Substitutions in an antibody Fv against a protein adenylyltransferase

The target is a protein adenylyltransferase, with the sequence: MLIDELLNKKEDIYKIVEKNKGSQVKVFGSTVTGNATDQSDIDILVKFRDDATLFDLVEIKLELESLLNKRVDVVSENGLKDNEIGNSIKRSAVLI

The starting Fv, numbered sequentially along each chain, is: VH: EVQLVQSGAEVKKPGSSVKVSCKASGGNFRIHAISWVRQAPGQGLEWMGVILLLLNILDYAQKFQGRVTITADESTSTAYMELSSLRSEDTAVYYCARENMRPDADSNVYWGQGTLVTVSS VL: NFMLTQPHSVSESPGKTVTISCTRSSGIPKGFLVQWYQQRPGSAPTTVIYRNDKRPSGVPDRFSGSIDSSSNSASLTISGLKTEDEADYYCQSDDFIENTTVFGGGTKLTVL

In silico complex, binder last:
């Protein structure tokens, strides 16, 4: 999925994310680098409220997959490690 | 009709390994968090680790890090727990427990029947 | 990393009400979801409460659960006690940052 196609659904994405204690939706991975295929996941980074639980993350994943008709990997910004992988995600993620 | 069926009891020598299976029939295996929990004789419940395929979660309790390996086979709806370098204090009943992570589901935690592992010389 | 503390034992007479506490240690994540398990001797645990206050199908409505944010605790309440309620009870919650699970030490309920 191209980043422009994703941006056309921005309002619906934020409605889903905000309903489930999330904010500050960012995209990373192949969608941002231009290497996405039909089999590629859409990688979403979400900042969660302090009272969020794993069920909020699952709900966002399932609702976004229904909306976008593609696999969606949801990552918590709060849970990113201060390591090579976590720092790479932070640098490459694009706020939408 | 959720059913968790575990493999049978085992007697093991110190220093060996054991692999316990847990077949978690019913529903979508990927959305189920499968935890492994053990209980030594007369003791409480002790968490060992969890696998949840939906979110690519595989995590272990620090106490077992390096000795435990949890895997799953989605095609057979079966989770596995392998504990290596067994000692007599690893004698316990080993349970699998399943939680449906779908927020709108009846998320009752279901338990397997338990697998007694006895470590003796 | 947090701990869940339960009383070691409680006892009460048939027909009465008992409450078993589960106190979470300080410095924990704010999300608090608690499960309660019943374990009779020689049996696997079974769930009596999930997600703080929900009962699985088949669990009598005399079992109830609650959360008290001000004291950082959860409670399992069993009203109309029956001799069949005599069991060990465990609370459980997760650390969602670490993806770890914590069990309380368990409470032996005696029905006299």

Every structure and outcome here reflects a computed picture of the interface, and none comes from a laboratory measurement.

1. Heavy p.Ser107Arg, in CDR-H3, decreases predicted affinity relative to the starting template. Serine only grazes target Phe55, whereas arginine lies against it. Heavy Glu99 also reaches that ring, but heavy Pro103 loses it, suggesting that the long side chain disturbs a better arrangement.

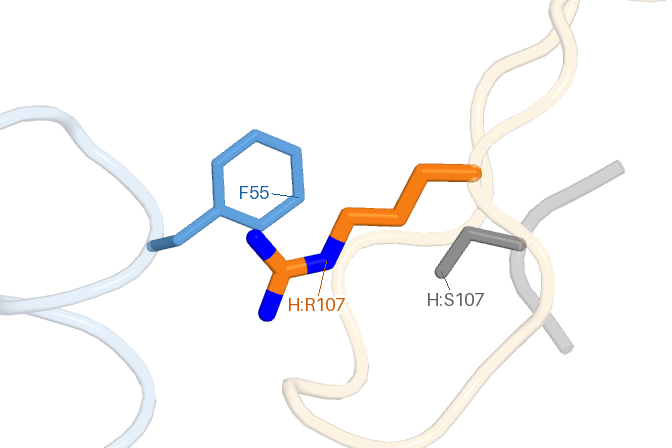
Heavy p.Ser107Arg beside target Phe55, with the old side chain gray, the new one orange and target residues blue. Throughout, dashed lines are the polar contacts of just the one model drawn; the discussion ignores those that don't recur across predictions.

2. Light p.Ile97Asp, in CDR-L3, increases predicted affinity. Isoleucine has no lasting partner, while aspartate rests against target Asn78. A small polar group probably suits this amide-bearing neighbor better than a branched hydrocarbon does. This mutant becomes the template.

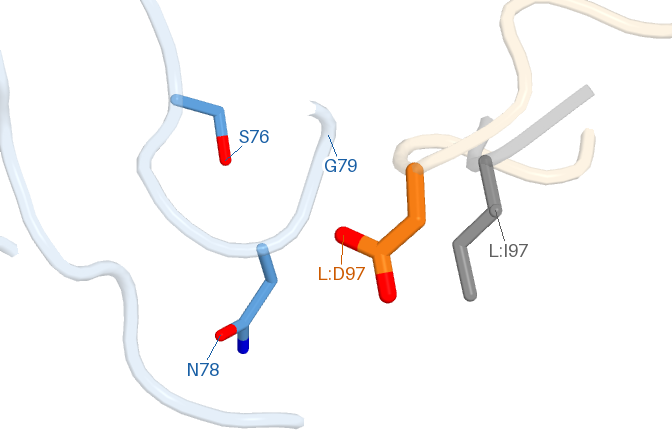
Light p.Ile97Asp with target Ser76, Asn78 and Gly79.

3. Light p.Pro29Ser, in CDR-L1, leaves predicted affinity essentially unchanged. Both residues merely brush target Asp50, so proline's rigid ring seems to matter little here. The template keeps proline.

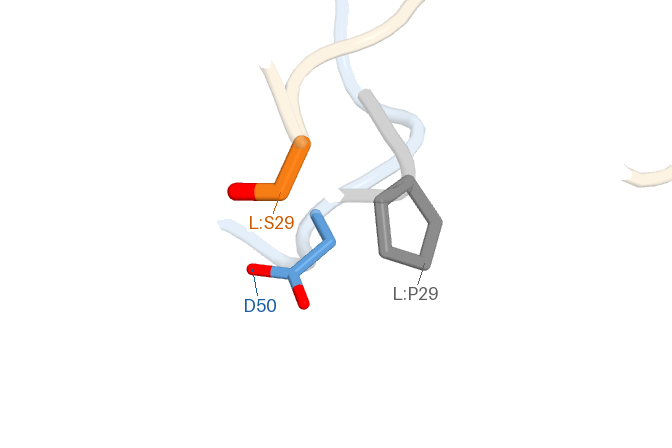
Light p.Pro29Ser near target Asp50.

4. With light p.Lys30Tyr, also in CDR-L1, the mutant matches the template in silico. A glancing contact with target Asp50 becomes a hydrogen bond between the backbones. That bond does not involve the aromatic ring and brings no evident net gain, so lysine stays.

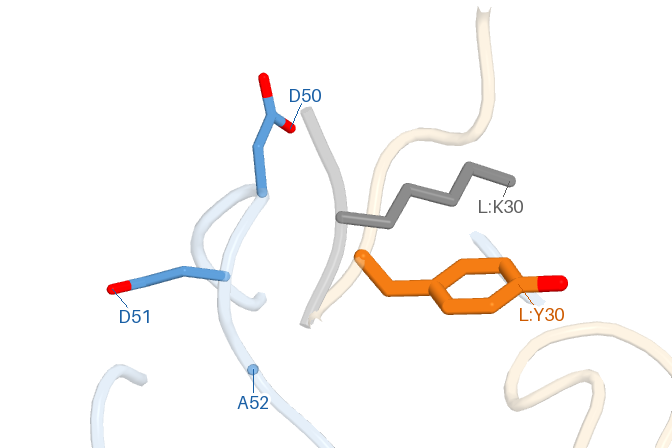
Light p.Lys30Tyr with target Asp50, Asp51 and Ala52.

5. Heavy p.Asp59Leu, in CDR-H2, sharply decreases predicted affinity. Aspartate sits just within reach of target Lys81, and leucine finds no stable contact. Opposite charges attract even without close packing, which may explain why losing so light a contact costs so much.

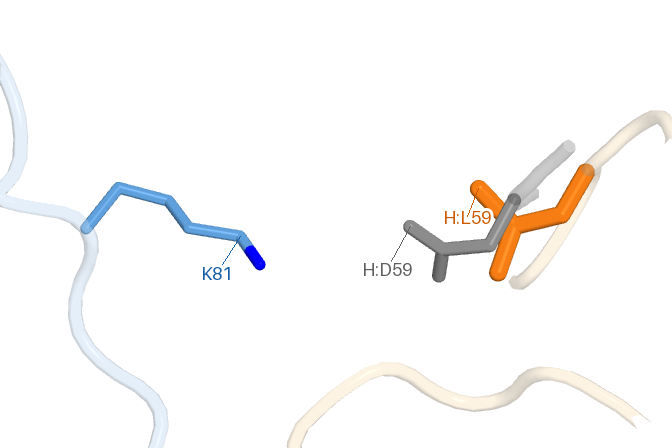
Heavy p.Asp59Leu near target Lys81.

6. The mutant heavy p.Leu55Val + light p.Pro29Ser + light p.Gly31Ala outperforms the template in silico. In CDR-H2, leucine touches target Leu54, Leu57, Val58 and Lys61, of which the shorter valine keeps only Leu57. Light Ala31 preserves the backbone hydrogen bond to target Asp50 and adds contact with target Asp51, while light Ser29 remains peripheral. Alanine may steady CDR-L1, or valine may relieve crowding, but neither is tested alone. All three substitutions enter the template.

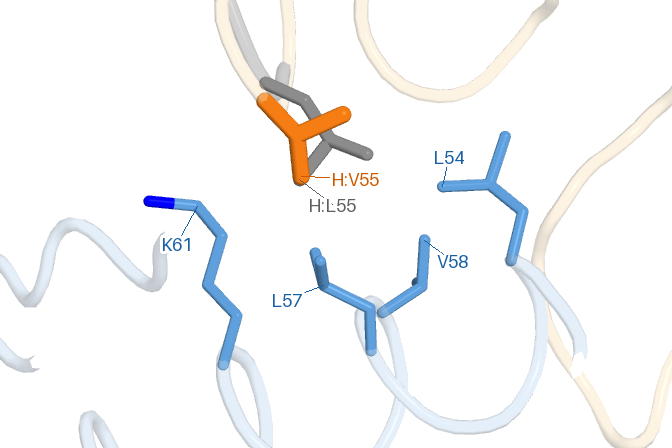
Heavy p.Leu55Val with target Leu54, Leu57, Val58 and Lys61.

7. Heavy p.Asp59Gly + light p.Leu33Phe + light p.Asp97Ser underperforms the new template in silico by a wide margin. Glycine removes the salt bridge that heavy Asp59 now makes with target Lys81. Light Phe33, in CDR-L1, keeps target Thr53 but loses Phe55, and light Ser97 lets go of target Asn78. Heavy Ser107 also leaves target Phe55, and light Ala31 loses its hydrogen bond. The missing charge is a plausible cause, as in mutant 5, though the other losses may contribute.

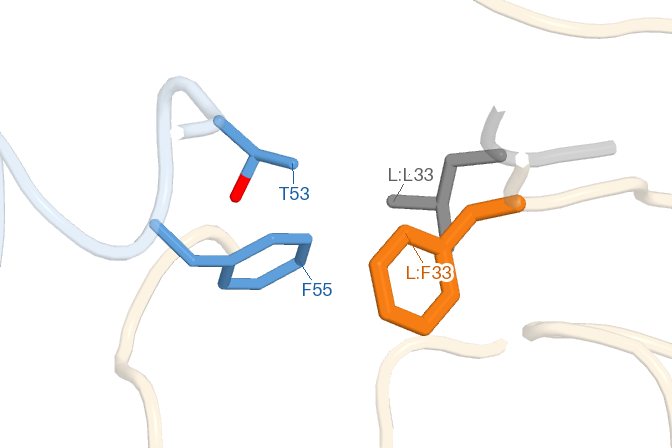
Light p.Leu33Phe with target Thr53 and Phe55.

8. Predicted affinity holds steady with heavy p.Pro103Tyr, in CDR-H3. Proline meets target Phe55 and Glu59, while tyrosine meets only Phe55. The hydrophobic contact may be the one that matters, and either ring can supply it. The template is unchanged.

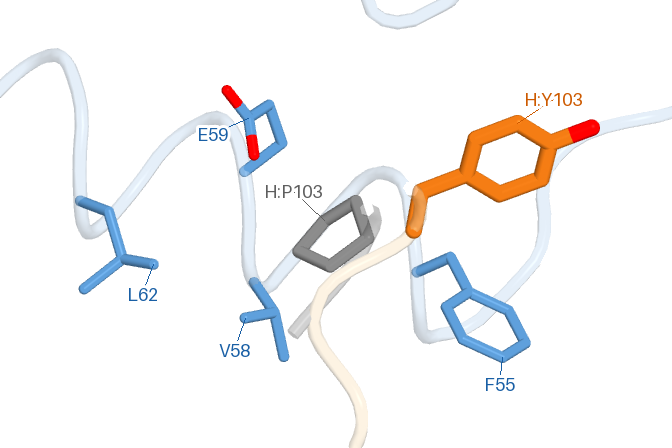
Heavy p.Pro103Tyr with target Phe55, Val58, Glu59 and Leu62.

9. Heavy p.Leu54Phe, in CDR-H2, performs on a par with the template in silico. Phenylalanine retains leucine's contacts with target Val58 and Lys61 and extends along the helix to Leu62. There appears to be room for a ring but little reward for it, and leucine stays.

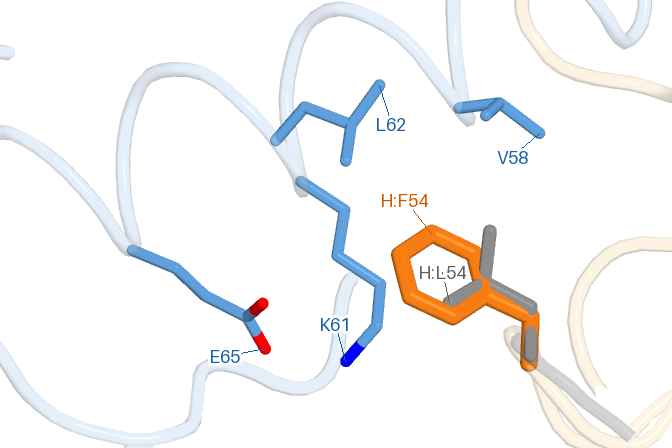
Heavy p.Leu54Phe with target Val58, Lys61, Leu62 and Glu65.

10. Heavy p.Met101Leu + heavy p.Ser107Lys + light p.Ala31Trp brings a large decrease in predicted affinity. Each substituted position keeps its partners, and heavy Leu101, in CDR-H3, even adds target Val58. Elsewhere, however, light Leu33 loses target Thr53 and Phe55, and light Arg51 in CDR-L2 approaches the like charge of target Lys21. The new side chains may shift the light chain unfavorably, although no single one can be blamed.

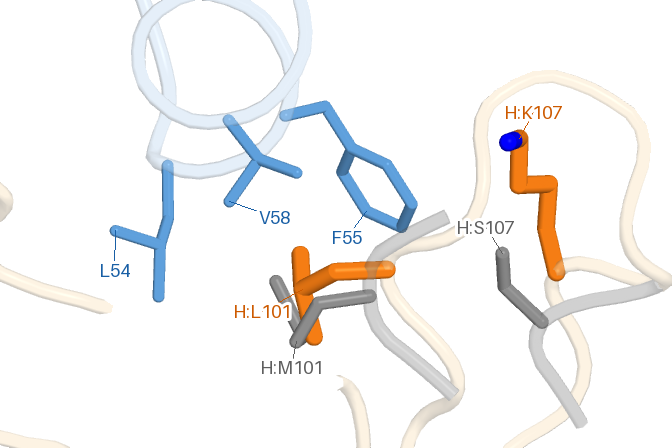
Heavy p.Met101Leu + heavy p.Ser107Lys with target Leu54, Phe55 and Val58.

11. With heavy p.Leu52Phe + heavy p.Asp59Tyr + light p.Phe96His, predicted affinity decreases steeply. The mutant cannot be placed reliably on the target, so only the old contacts offer clues. Heavy Leu52, in CDR-H2, skims target Leu54, and heavy Asp59 pairs with target Lys81. Light Phe96, in CDR-L3, nestles among target Phe48, Ala52, Thr53, Leu54 and Leu57. Tyrosine forfeits the charge, and the more polar histidine probably suits that largely hydrophobic patch less well.

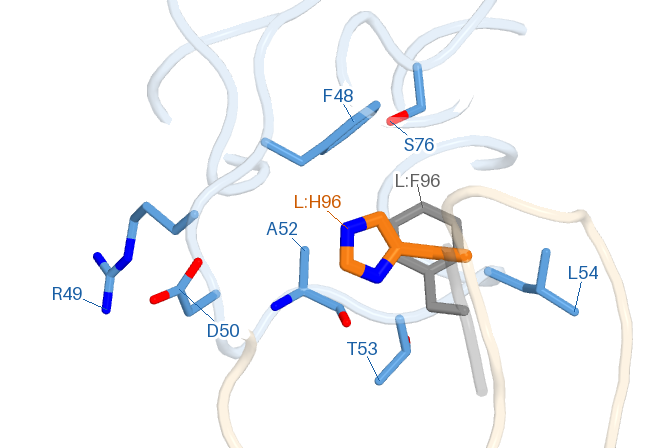
Light p.Phe96His with target residues including Phe48, Ala52, Thr53 and Leu54.

12. Heavy p.Leu54Trp + heavy p.Asn100Trp + light p.Leu33Trp greatly underperforms in silico, and its position on the target is uncertain. In the template, heavy Leu54 lies against target Val58 and Lys61, heavy Asn100 in CDR-H3 grazes target Phe55, and light Leu33 covers target Thr53 and Phe55. Three indole rings may be more bulk than this surface can accommodate.

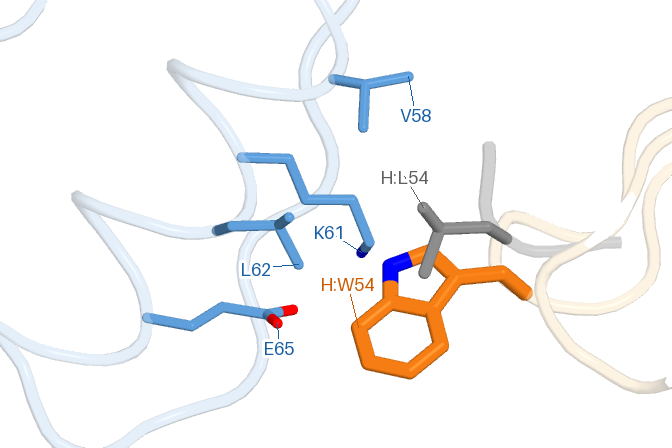
Heavy p.Leu54Trp, superimposed on the template's pose, with target Val58, Lys61, Leu62 and Glu65.

13. For heavy p.Val55Tyr + light p.Lys30Asn + light p.Asp97Gln, the decrease in predicted affinity is large, and no dependable complex emerges. The template has heavy Val55 against target Leu57, light Lys30 in a salt bridge with target Asp50, and light Asp97 against target Asn78. Added bulk and a lost charge pair are possible causes that cannot be separated here.

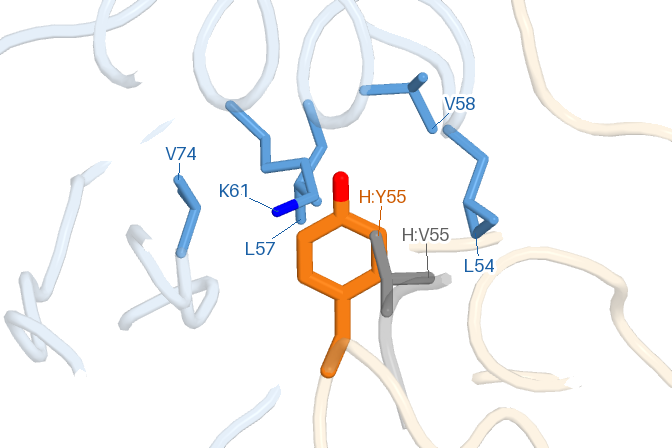
Heavy p.Val55Tyr with target Leu54, Leu57, Val58, Lys61 and Val74.

14. Light p.Asp97Ser alone makes no appreciable difference to predicted affinity. Serine only brushes target Asn78 and Gly79, and light Ala31 loses its hydrogen bond to target Asp50. The gain in mutant 2 may therefore owe more to replacing isoleucine with something small and polar than to the charge. Serine by itself is also unlikely to explain mutant 7. The template retains aspartate.

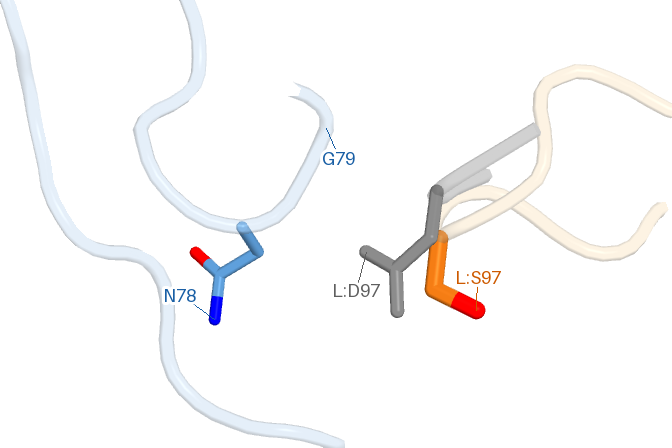
Light p.Asp97Ser with target Asn78 and Gly79.

15. Heavy p.Leu54Trp + heavy p.Ile57Thr + light p.Phe96Pro strongly decreases predicted affinity and leaves the binding geometry unresolved. Tryptophan enlarges the side chain facing target Val58 and Lys61, threonine makes a CDR-H2 contact with target Leu54 more polar, and proline removes the aromatic ring from the patch around target Phe48. Losing that ring may be costly, as in mutant 11, but neither mutant isolates the effect.

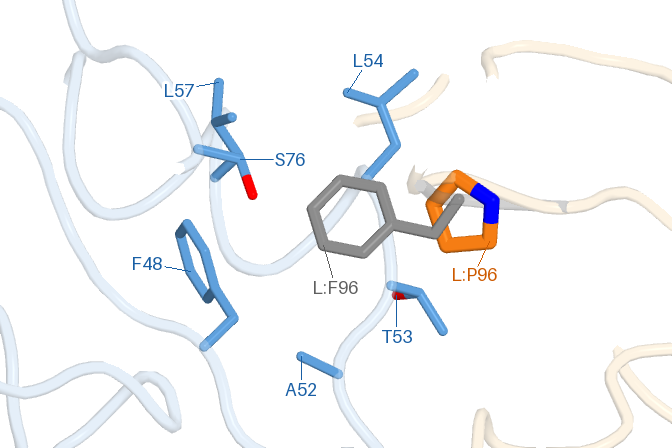
Light p.Phe96Pro, superimposed on the template's pose, with target Phe48, Ala52, Thr53, Leu54, Leu57 and Ser76.

16. The mutant heavy p.Ile57Val + heavy p.Met101Leu + light p.Ser29Asp underperforms severely in silico. Heavy Val57 scarcely reaches target Leu54, which isoleucine contacts fully, and heavy Leu101 trades target Leu54 for Val58 while keeping Phe55. Light Asp29, like serine, only skims target Asp50, but it brings a like charge. Poorer coverage of target Leu54, repulsion, or both could account for the result.

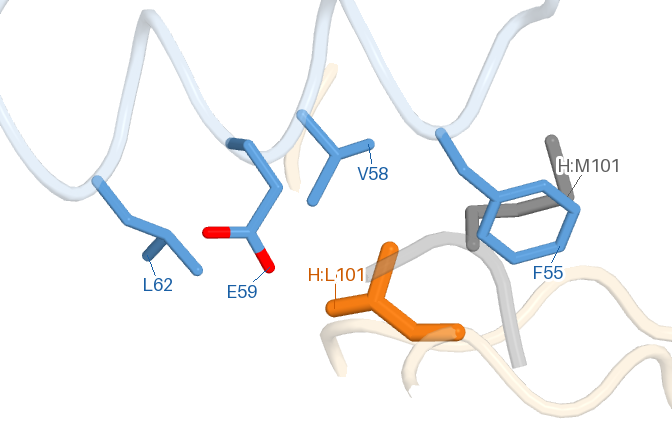
Heavy p.Met101Leu, with the template superimposed on the mutant's pose, beside target Phe55, Val58, Glu59 and Leu62.

17. Light p.Ala31Asn decreases predicted affinity. Asparagine still touches target Asp51, but the backbone hydrogen bond to target Asp50 disappears. Mutant 14 loses the same bond without penalty, so the contacts do not fully explain the result. The larger polar side chain may fit this loop less comfortably.

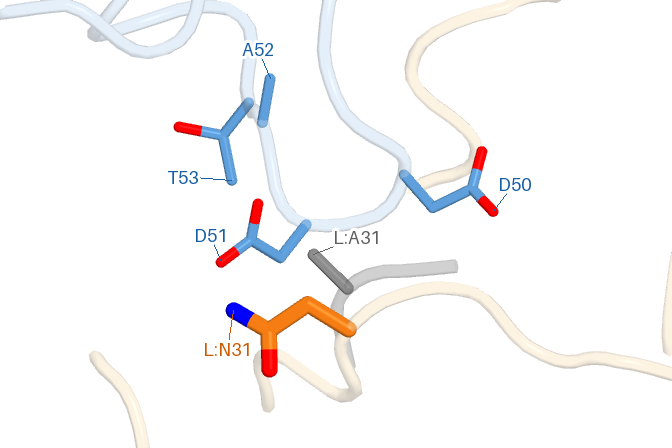
Light p.Ala31Asn with target Asp50, Asp51, Ala52 and Thr53.

18. Heavy p.Arg102Ser, in CDR-H3, is about level with the template in silico. Arginine makes marginal contact with target Phe55 and Leu62, and serine makes none that persists, suggesting that this side chain contributes little. The substitution is not carried forward.

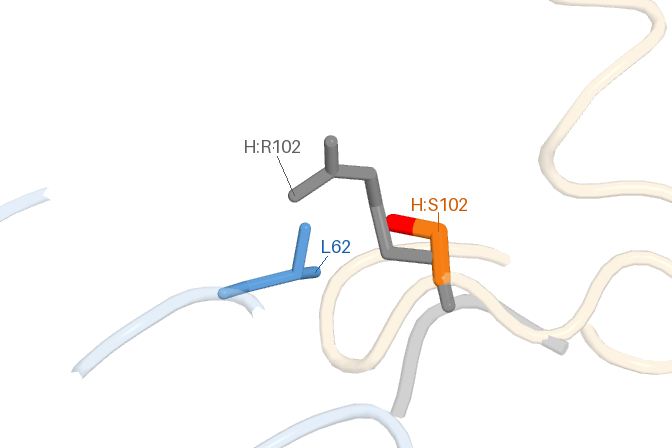
Heavy p.Arg102Ser near target Leu62.

The best design overall is mutant 6, which carries heavy p.Leu55Val + light p.Pro29Ser + light p.Gly31Ala + light p.Ile97Asp. It far outperforms the starting Fv in silico, and its interface is predicted with confidence. Its sequence is: VH: EVQLVQSGAEVKKPGSSVKVSCKASGGNFRIHAISWVRQAPGQGLEWMGVILLLVNILDYAQKFQGRVTITADESTSTAYMELSSLRSEDTAVYYCARENMRPDADSNVYWGQGTLVTVSS VL: NFMLTQPHSVSESPGKTVTISCTRSSGISKAFLVQWYQQRPGSAPTTVIYRNDKRPSGVPDRFSGSIDSSSNSASLTISGLKTEDEADYYCQSDDFDENTTVFGGGTKLTVL

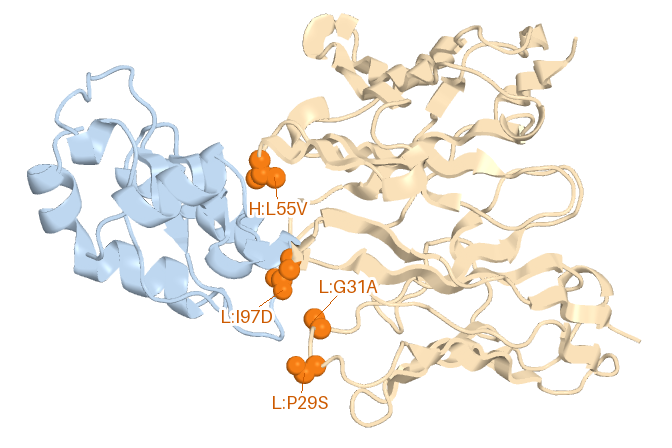
The whole final complex, with the target pale blue, the binder pale orange and side chains that differ from the start as orange spheres.

The predictions favor hydrophobic coverage of the target helix bearing Leu54, Phe55, Leu57 and Val58, together with the loop before it. An aromatic ring at light Phe96 spans loop and helix, while moderately sized nonpolar side chains at heavy Leu54, Val55, Ile57, Met101 and Pro103 and light Leu33 complete the patch. Phenylalanine at heavy 54 and tyrosine at heavy 103 are tolerated without predicted benefit.

Around this core, the clearest preference is for an acid at heavy 59, facing target Lys81. The predictions also favor a small polar residue at light 97 beside target Asn78, a small residue at light 31 against target Asp50 and Asp51, and serine over a long basic side chain at heavy 107. Light Lys30 pairs with target Asp50, though tyrosine does as well in an earlier template.

The single substitutions to avoid are those that remove the charge at heavy 59 or enlarge heavy Ser107 or light Ala31. The combined mutants add less certain warnings against replacing light Phe96, uncovering target Leu54 and introducing several bulky residues at once.